Researcher: The binder covers a mostly helical surface of the UPF0178 protein SAMN04488099_10371 from Alkalibacterium, where hydrophobic side chains lie among acidic and basic ones.

The target sequence is MKILVDADACPKKETIIAEAQNYQIEVLLVSSISHYSTKELPDGIERIWVDKGCDQADFKIMKLAYPNDIVVTQDYGLASMLLPKRCRVLHHEGYEYTERIIQKLVDGRHISAAMRRSNMNKSRVKSLNPFADEQQYAFDDLLRQVIDEQLDETERVEN

The starting design, an 83-residue minibinder, is MSKESLIAEALLQLIKESGRYSEEAKEFAKKFSKIFDNSKGLSEEQFKEFSKEFHKVFGGIDPKEFLDFFTEEELKKRLKLLR

Modelled complex:
Amino acid sequence: MKILVDADACPKKETIIAEAQNYQIEVLLVSSISHYSTKELPDGIERIWVDKGCDQADFKIMKLAYPNDIVVTQDYGLASMLLPKRCRVLHHEGYEYTERIIQKLVDGRHISAAMRRSNMNKSRVKSLNPFADEQQYAFDDLLRQVIDEQLDETERVEN
Amino acid sequence: MSKESLIAEALLQLIKESGRYSEEAKEFAKKFSKIFDNSKGLSEEQFKEFSKEFHKVFGGIDPKEFLDFFTEEELKKRLKLLR
Repeated sequence: MKILVDADACPKKETIIAEAQNYQIEVLLVSSISHYSTKELPDGIERIWVDKGCDQADFKIMKLAYPNDIVVTQDYGLASMLLPKRCRVLHHEGYEYTERIIQKLVDGRHISAAMRRSNMNKSRVKSLNPFADEQQYAFDDLLRQVIDEQLDETERVEN
Repeated sequence: MSKESLIAEALLQLIKESGRYSEEAKEFAKKFSKIFDNSKGLSEEQFKEFSKEFHKVFGGIDPKEFLDFFTEEELKKRLKLLR
């Protein structure tokens, strides 16, 4: 089990690294080469550079992800591709992606487009938050809970 | 519809649904969406050209690599969500 991060869009990289070190879990940081850094990374933390920015980052993560891996991204399109492979996909704001949340995101885009075409009063258009009905966690709590659940599942199978 | 066509449709929808992709990637998606037949998808020859251009646009990634990553059922489920 490893953690993959869409690193350019993630403000929680230091939190992810710290928790992964505590659990001895490998981290792959997928970053655009435009943000190249020579900063040393701790053992078990690897940076994967892409030269076409976000055009390549999503597809690189898709190639590297295996079942039971944890992926941190704010791209619901990427999440929709990873969920059927039994990846756990987290948003840095303390939410986990589910099929229901992805459907809400798709529905919200269709509603917003329809409202613009119908020339509706913009003051009545509410921002759709796909996580509005979801329990929000502090991100470090969410990450630990997901890691613990994956480890507990392994222990049940062995018992 | 072939699994190659399901992969191509899933990748095209991903690019079209996101505002994060470059104009080159969006133009790629527009081109192949016009060619894509709603019931038959892409011919074998059309998928070859799709793969070649995808490789150029997306930094050397071959869409055939995703054929073994997804089942046909998983692809159909995702396409339903993205449509």

Modeller: The structures and binding effects here, however plausible, are only computed predictions. Every substitution is in the binder, and each trial is compared with the template, the best design so far.

Researcher: What do E17→Y and F69→D do?

Modeller: The modelled interface holds level, so neither is kept. Y17 trades a salt bridge with target R109 for packing against Y76, V106 and R109 and a hydrogen bond to H110. D69 only grazes target K85, which the phenylalanine packed against. Gain and loss may cancel.

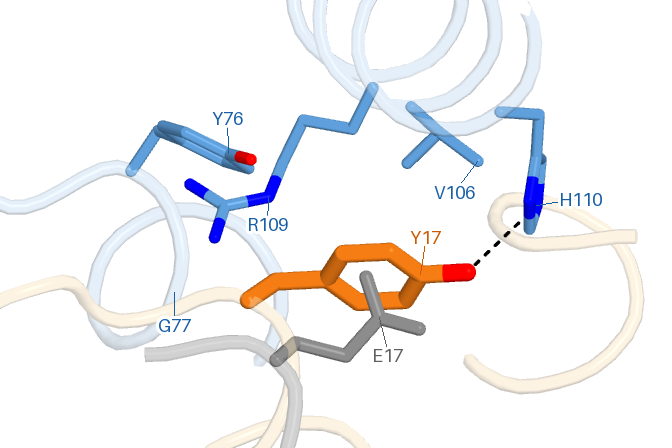
E17→Y near target Y76, V106, R109 and H110, with the old side chain gray, the new one orange and target residues blue. Here and below, any dashes link polar atoms that lie close in one sampled model; a bond that most other predictions lack is treated as absent in the text.

Researcher: And L11→Q with L81→F?

Modeller: The pair is predicted to destabilize the complex and is dropped. In helix 1, Q11 still touches target F59, though a polar amide may suit that ring less than leucine does. In helix 5, F81 adds target E99 to its contact with Q103. Either substitution could be responsible.

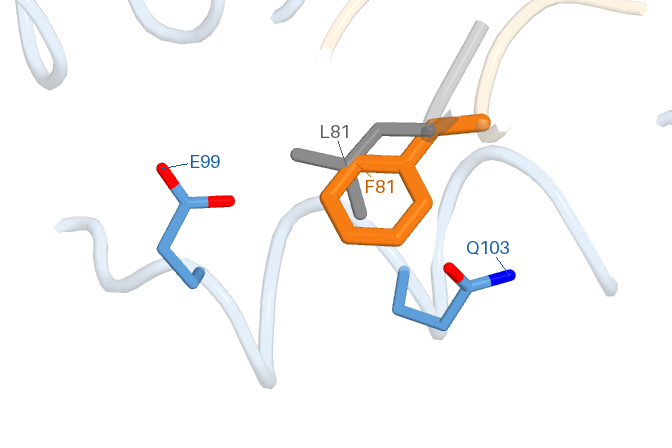
L81→F beside target E99 and Q103.

Researcher: What about R20→F and F58→M, both in loops?

Modeller: The modelled interface deteriorates, and the template stays. R20 forms salt bridges with target D6, D58 and D75, whereas F20 merely rests against D55, probably a poor exchange in so acidic a spot. M58 keeps target F59 but loses D55, so it may share the cost.

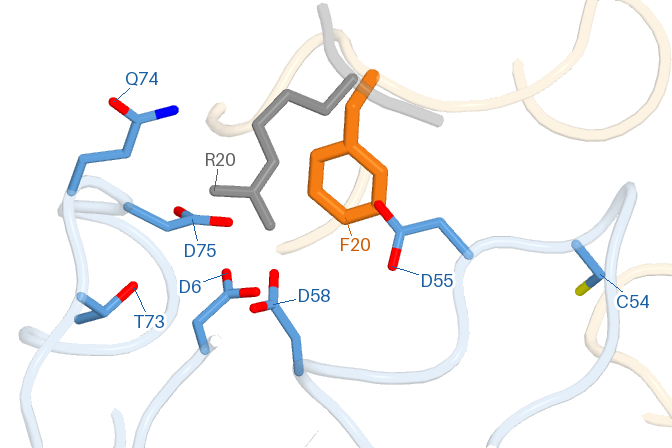
R20→F among target D6, D55, D58 and D75.

Researcher: How do G59→T and F66→W fare?

Modeller: Predicted stability is about the same, and neither is adopted. T59 hydrogen-bonds to target Q56, as the glycine backbone already did. In helix 4, the larger W66 retains target F59 and M62 but loses K63.

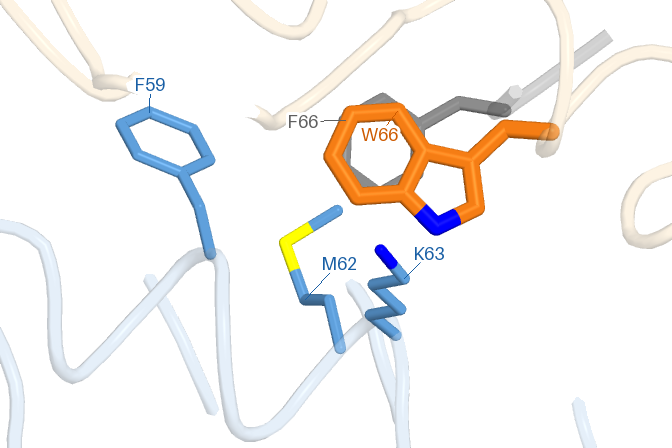
F66→W beside target F59, M62 and K63.

Researcher: What does L81→K do alone?

Modeller: It leaves the modelled interface no better or worse and is not kept. The lysine gives up packing on target Q103 for a salt bridge with E99, but binder K77 loses its own bridge to E99. One charge pair seems simply to replace another.

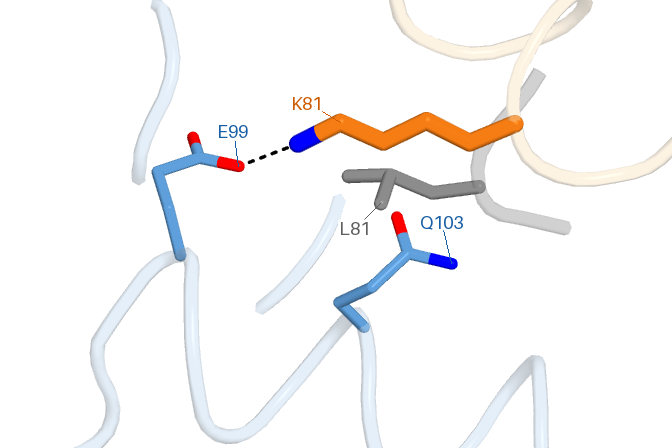
L81→K near target E99 and Q103.

Researcher: And F54→V, in helix 3?

Modeller: It is predicted to destabilize the complex, so F54 stays. The phenylalanine packs against target F59, while valine has no lasting target contact, and binder Y21 also loses F59. Covering that ring apparently needs more reach than valine offers.

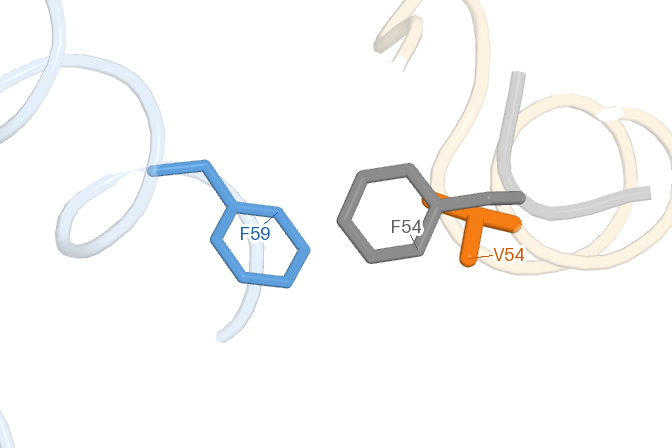
F54→V beside target F59.

Researcher: What happens with S22→T and E74→R?

Modeller: The modelled interface deteriorates sharply, and both are discarded. No reliable binding arrangement emerges, so the new contacts are unknown. In the template, loop residue S22 hydrogen-bonds to target D55, and E74 rests on P84. Branching might disturb the loop, or arginine might repel nearby target K85, but both are guesses.

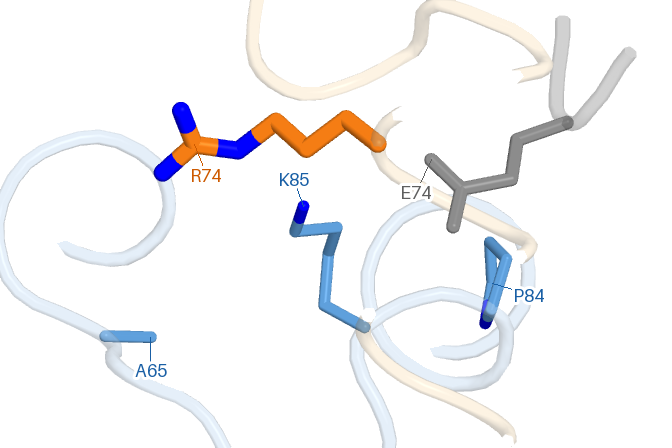
E74→R near target P84 and K85, with the variant laid onto the template's pose.

Researcher: What about V57→T?

Modeller: Predicted stability hardly moves, and valine stays. At this spot in helix 3, V57 hydrogen-bonds to target K52 through its backbone, while T57 only brushes K52. That bond seems to matter little.

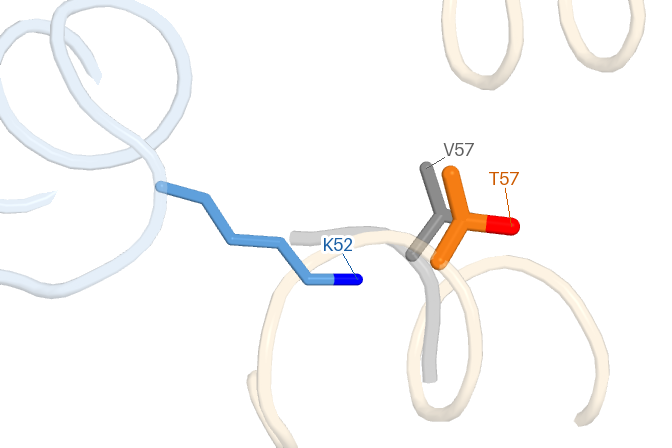
V57→T near target K52.

Researcher: And L14→I, in helix 1?

Modeller: The modelled interface is essentially unchanged, so leucine remains. Isoleucine keeps target F59 and G77 and also touches M62 and M81. Rearranging the same hydrophobic bulk apparently adds little, despite the extra neighbours.

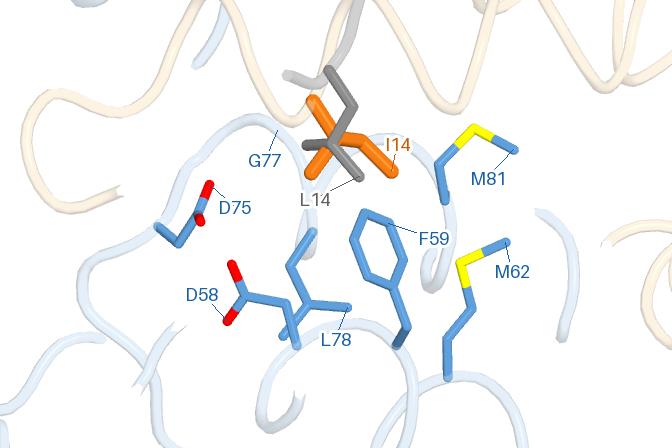
L14→I among target F59, M62, G77 and M81.

Researcher: How about V57→M with I61→A?

Modeller: They are predicted neither to stabilize nor to destabilize the complex, and are left behind. M57 loses target K52, and the small A61 scarcely reaches F59. Binder S22 also loses its hydrogen bonds to target D55. New contacts from binder L14 to target M62 and binder S18 to target D75 may compensate.

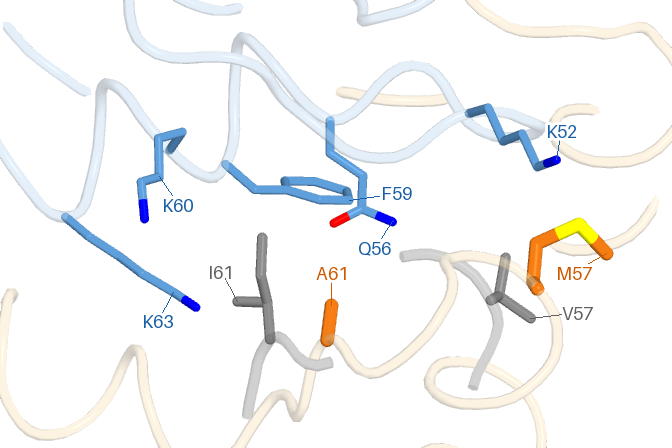
I61→A and V57→M near target K52, Q56 and F59.

Researcher: What do A10→Q and R78→A change?

Modeller: The modelled interface comes out about even, and the template stands. Q10 touches target M81 as alanine did. In helix 5, A78 gives up arginine's contacts with target S80 and P84 and meets M81, while binder K77 and L81 pick up P84 and S80. The long arginine seems dispensable.

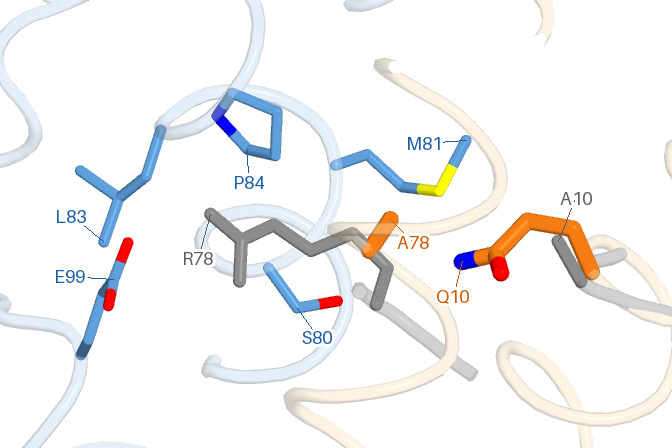
R78→A and A10→Q near target S80, M81 and P84.

Researcher: And K77→N?

Modeller: Predicted stability is much as before, and lysine is retained. The shorter, neutral asparagine loses the salt bridge to target E99 and finds no steady partner, suggesting that this bridge contributes little.

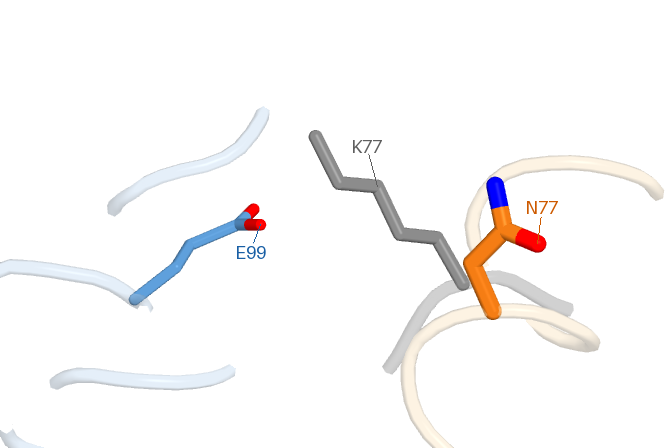
K77→N near target E99.

Researcher: What follows from Y21→D and F66→H?

Modeller: Together they are predicted to destabilize the complex, and neither is kept. Y21 packs on target D55 and F59 and hydrogen-bonds to D58, whereas D21 puts a negative charge beside D55. H66 keeps target M62 and K63 but loses F59. Repulsion and poorer coverage of F59 are both plausible causes.

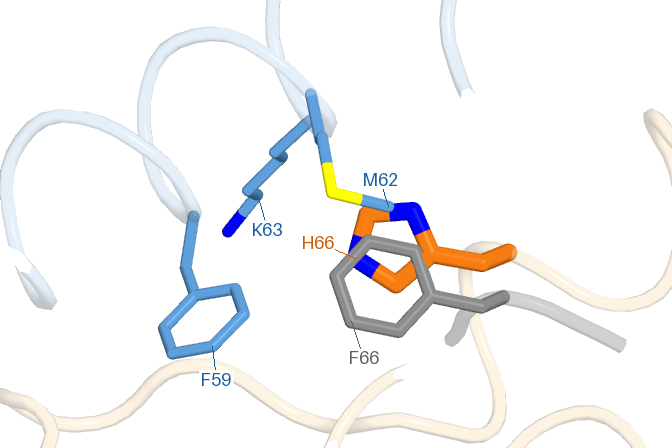
F66→H beside target F59, M62 and K63.

Researcher: What about E17→H by itself?

Modeller: The modelled interface improves, and this becomes the template. Histidine gives up the salt bridge to target R109 but packs against Y76, V106 and R109 and hydrogen-bonds to Y76. A polar ring seems to suit this site. Tyrosine packed similarly without a gain, but it lacked the Y76 bond and came with F69→D.

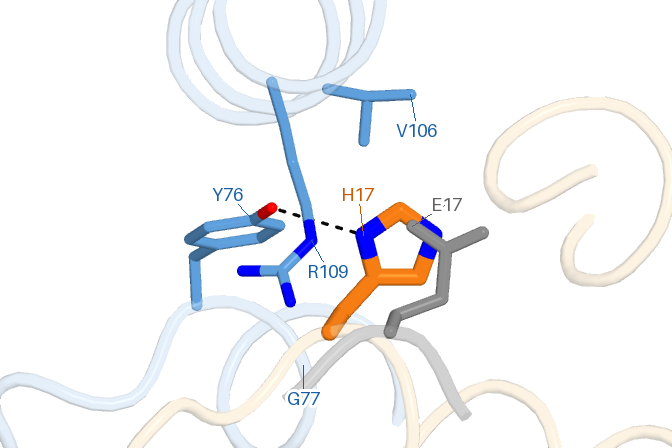
E17→H among target Y76, V106 and R109.

Researcher: How does the combination of A10→I, S22→V, F70→D and L81→I do?

Modeller: It is predicted to destabilize the complex severely and is set aside. The binder has no dependable placement, so only the old contacts offer clues. F70 lies against target M62, M81, P84 and K85, a largely nonpolar patch where aspartate should fit poorly. V22 lacks serine's hydroxyl for target D55, and the isoleucines alter side chains facing target M81, I102 and Q103. No single cause can be isolated.

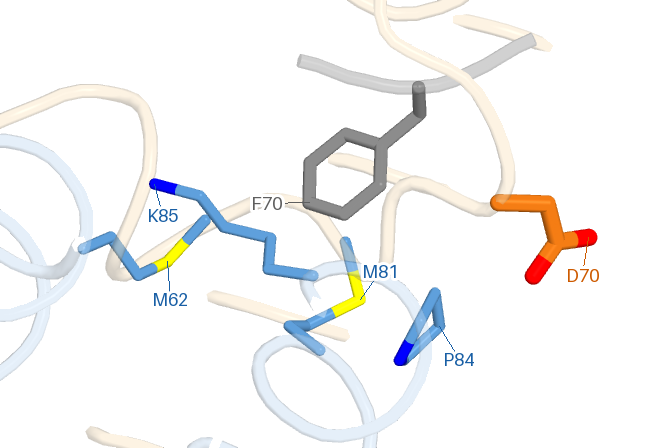
F70→D near target M62, M81, P84 and K85, with the variant laid onto the template's pose.

Researcher: And F66→Y with R78→T?

Modeller: This pair is predicted to stabilize the complex, and both join the template. Y66 keeps target M62 and K63 and adds a hydrogen bond to the backbone of F59. T78 gives up target P84 and a salt bridge to E99, but packs on S80 and M81 and hydrogen-bonds to the S80 backbone. Either hydroxyl may help. Binder S22 loses target D55, so those bonds are apparently not essential.

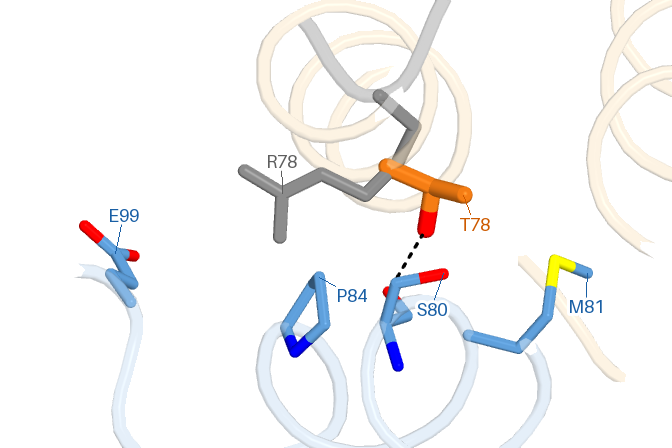
R78→T near target S80, M81, P84 and E99.

Researcher: What about L14→F, K16→L, N38→E and F69→I?

Modeller: The modelled interface improves, and all are carried forward. L14 touches target M62 and G77 in the template, while F14 also reaches D55, D58, F59 and L78. L16 keeps its backbone bond to target R109, I69 keeps K63 and K85, and position 38 has no steady contact before or after. Binder R20 loses its bridges to target D6 and D58, while binder S18 gains a hydrogen bond to D55. Fuller packing by F14 is the likeliest explanation, though it is never tested alone.

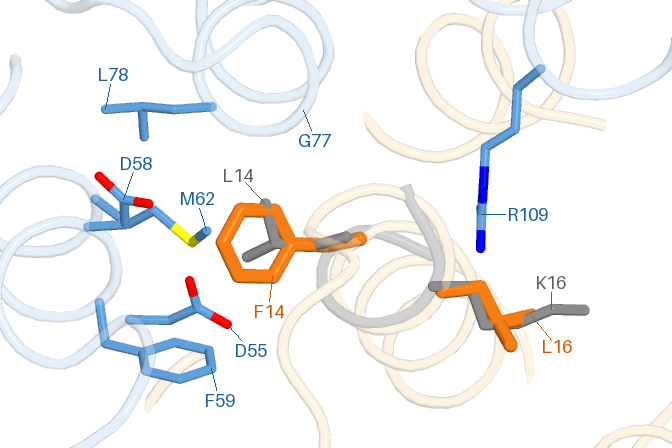
L14→F and K16→L near target D58, F59, M62, G77, L78 and R109.

Researcher: And F54→V, E65→D, I69→L and L81→W?

Modeller: The set is predicted to destabilize the complex and is not adopted. V54 again loses target F59. D65 preserves the salt bridge to target K63, and L69 keeps isoleucine's contacts. W81 extends to target L83 and P84 and hydrogen-bonds to E99, yet this does not rescue the design. F54→V is the main suspect, given its effect alone.

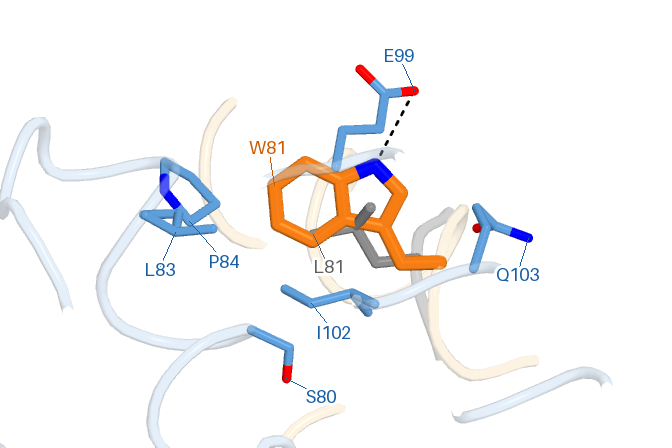
L81→W among target S80, L83, P84, E99 and I102.

Researcher: Which design is best overall?

Modeller: The template carrying L14→F, K16→L, E17→H, N38→E, F66→Y, F69→I and R78→T. Its modelled interface is far better than the starting one and is predicted with confidence.

Its sequence is MSKESLIAEALLQFILHSGRYSEEAKEFAKKFSKIFDESKGLSEEQFKEFSKEFHKVFGGIDPKEYLDIFTEEELKKTLKLLR

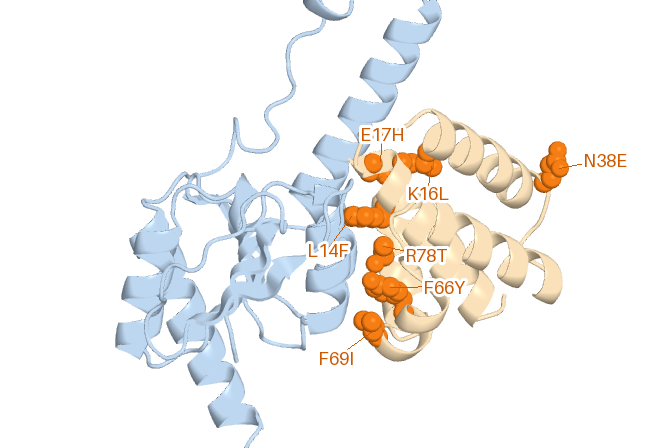
The whole final complex, with the target pale blue, the binder pale orange and side chains that differ from the start as orange spheres.

Researcher: So what does this target want from a binder?

Modeller: The predictions favor large hydrophobic side chains over target F59, M62 and M81, supplied by binder F14, F54, Y66 and F70. They also favor histidine at binder position 17, against target Y76, V106 and R109. Tyrosine at 66 and threonine at 78 both offer hydroxyls toward the target backbone, though their benefit appears only as a pair. The best support for a single residue is for H17 and F54.

Near acidic target D55 and D58, the predictions lean toward hydrogen-bond donors and positive charge, as in binder S18, R20 and Y21. They argue against shrinking binder position 54 to valine and, less certainly, against aspartate at 21 or 70, branched residues at 22 and bulky aromatics at 81, all tried only in combinations. Salt bridges to target E99 appear to add little, and extra contacts alone do not ensure a better modelled interface.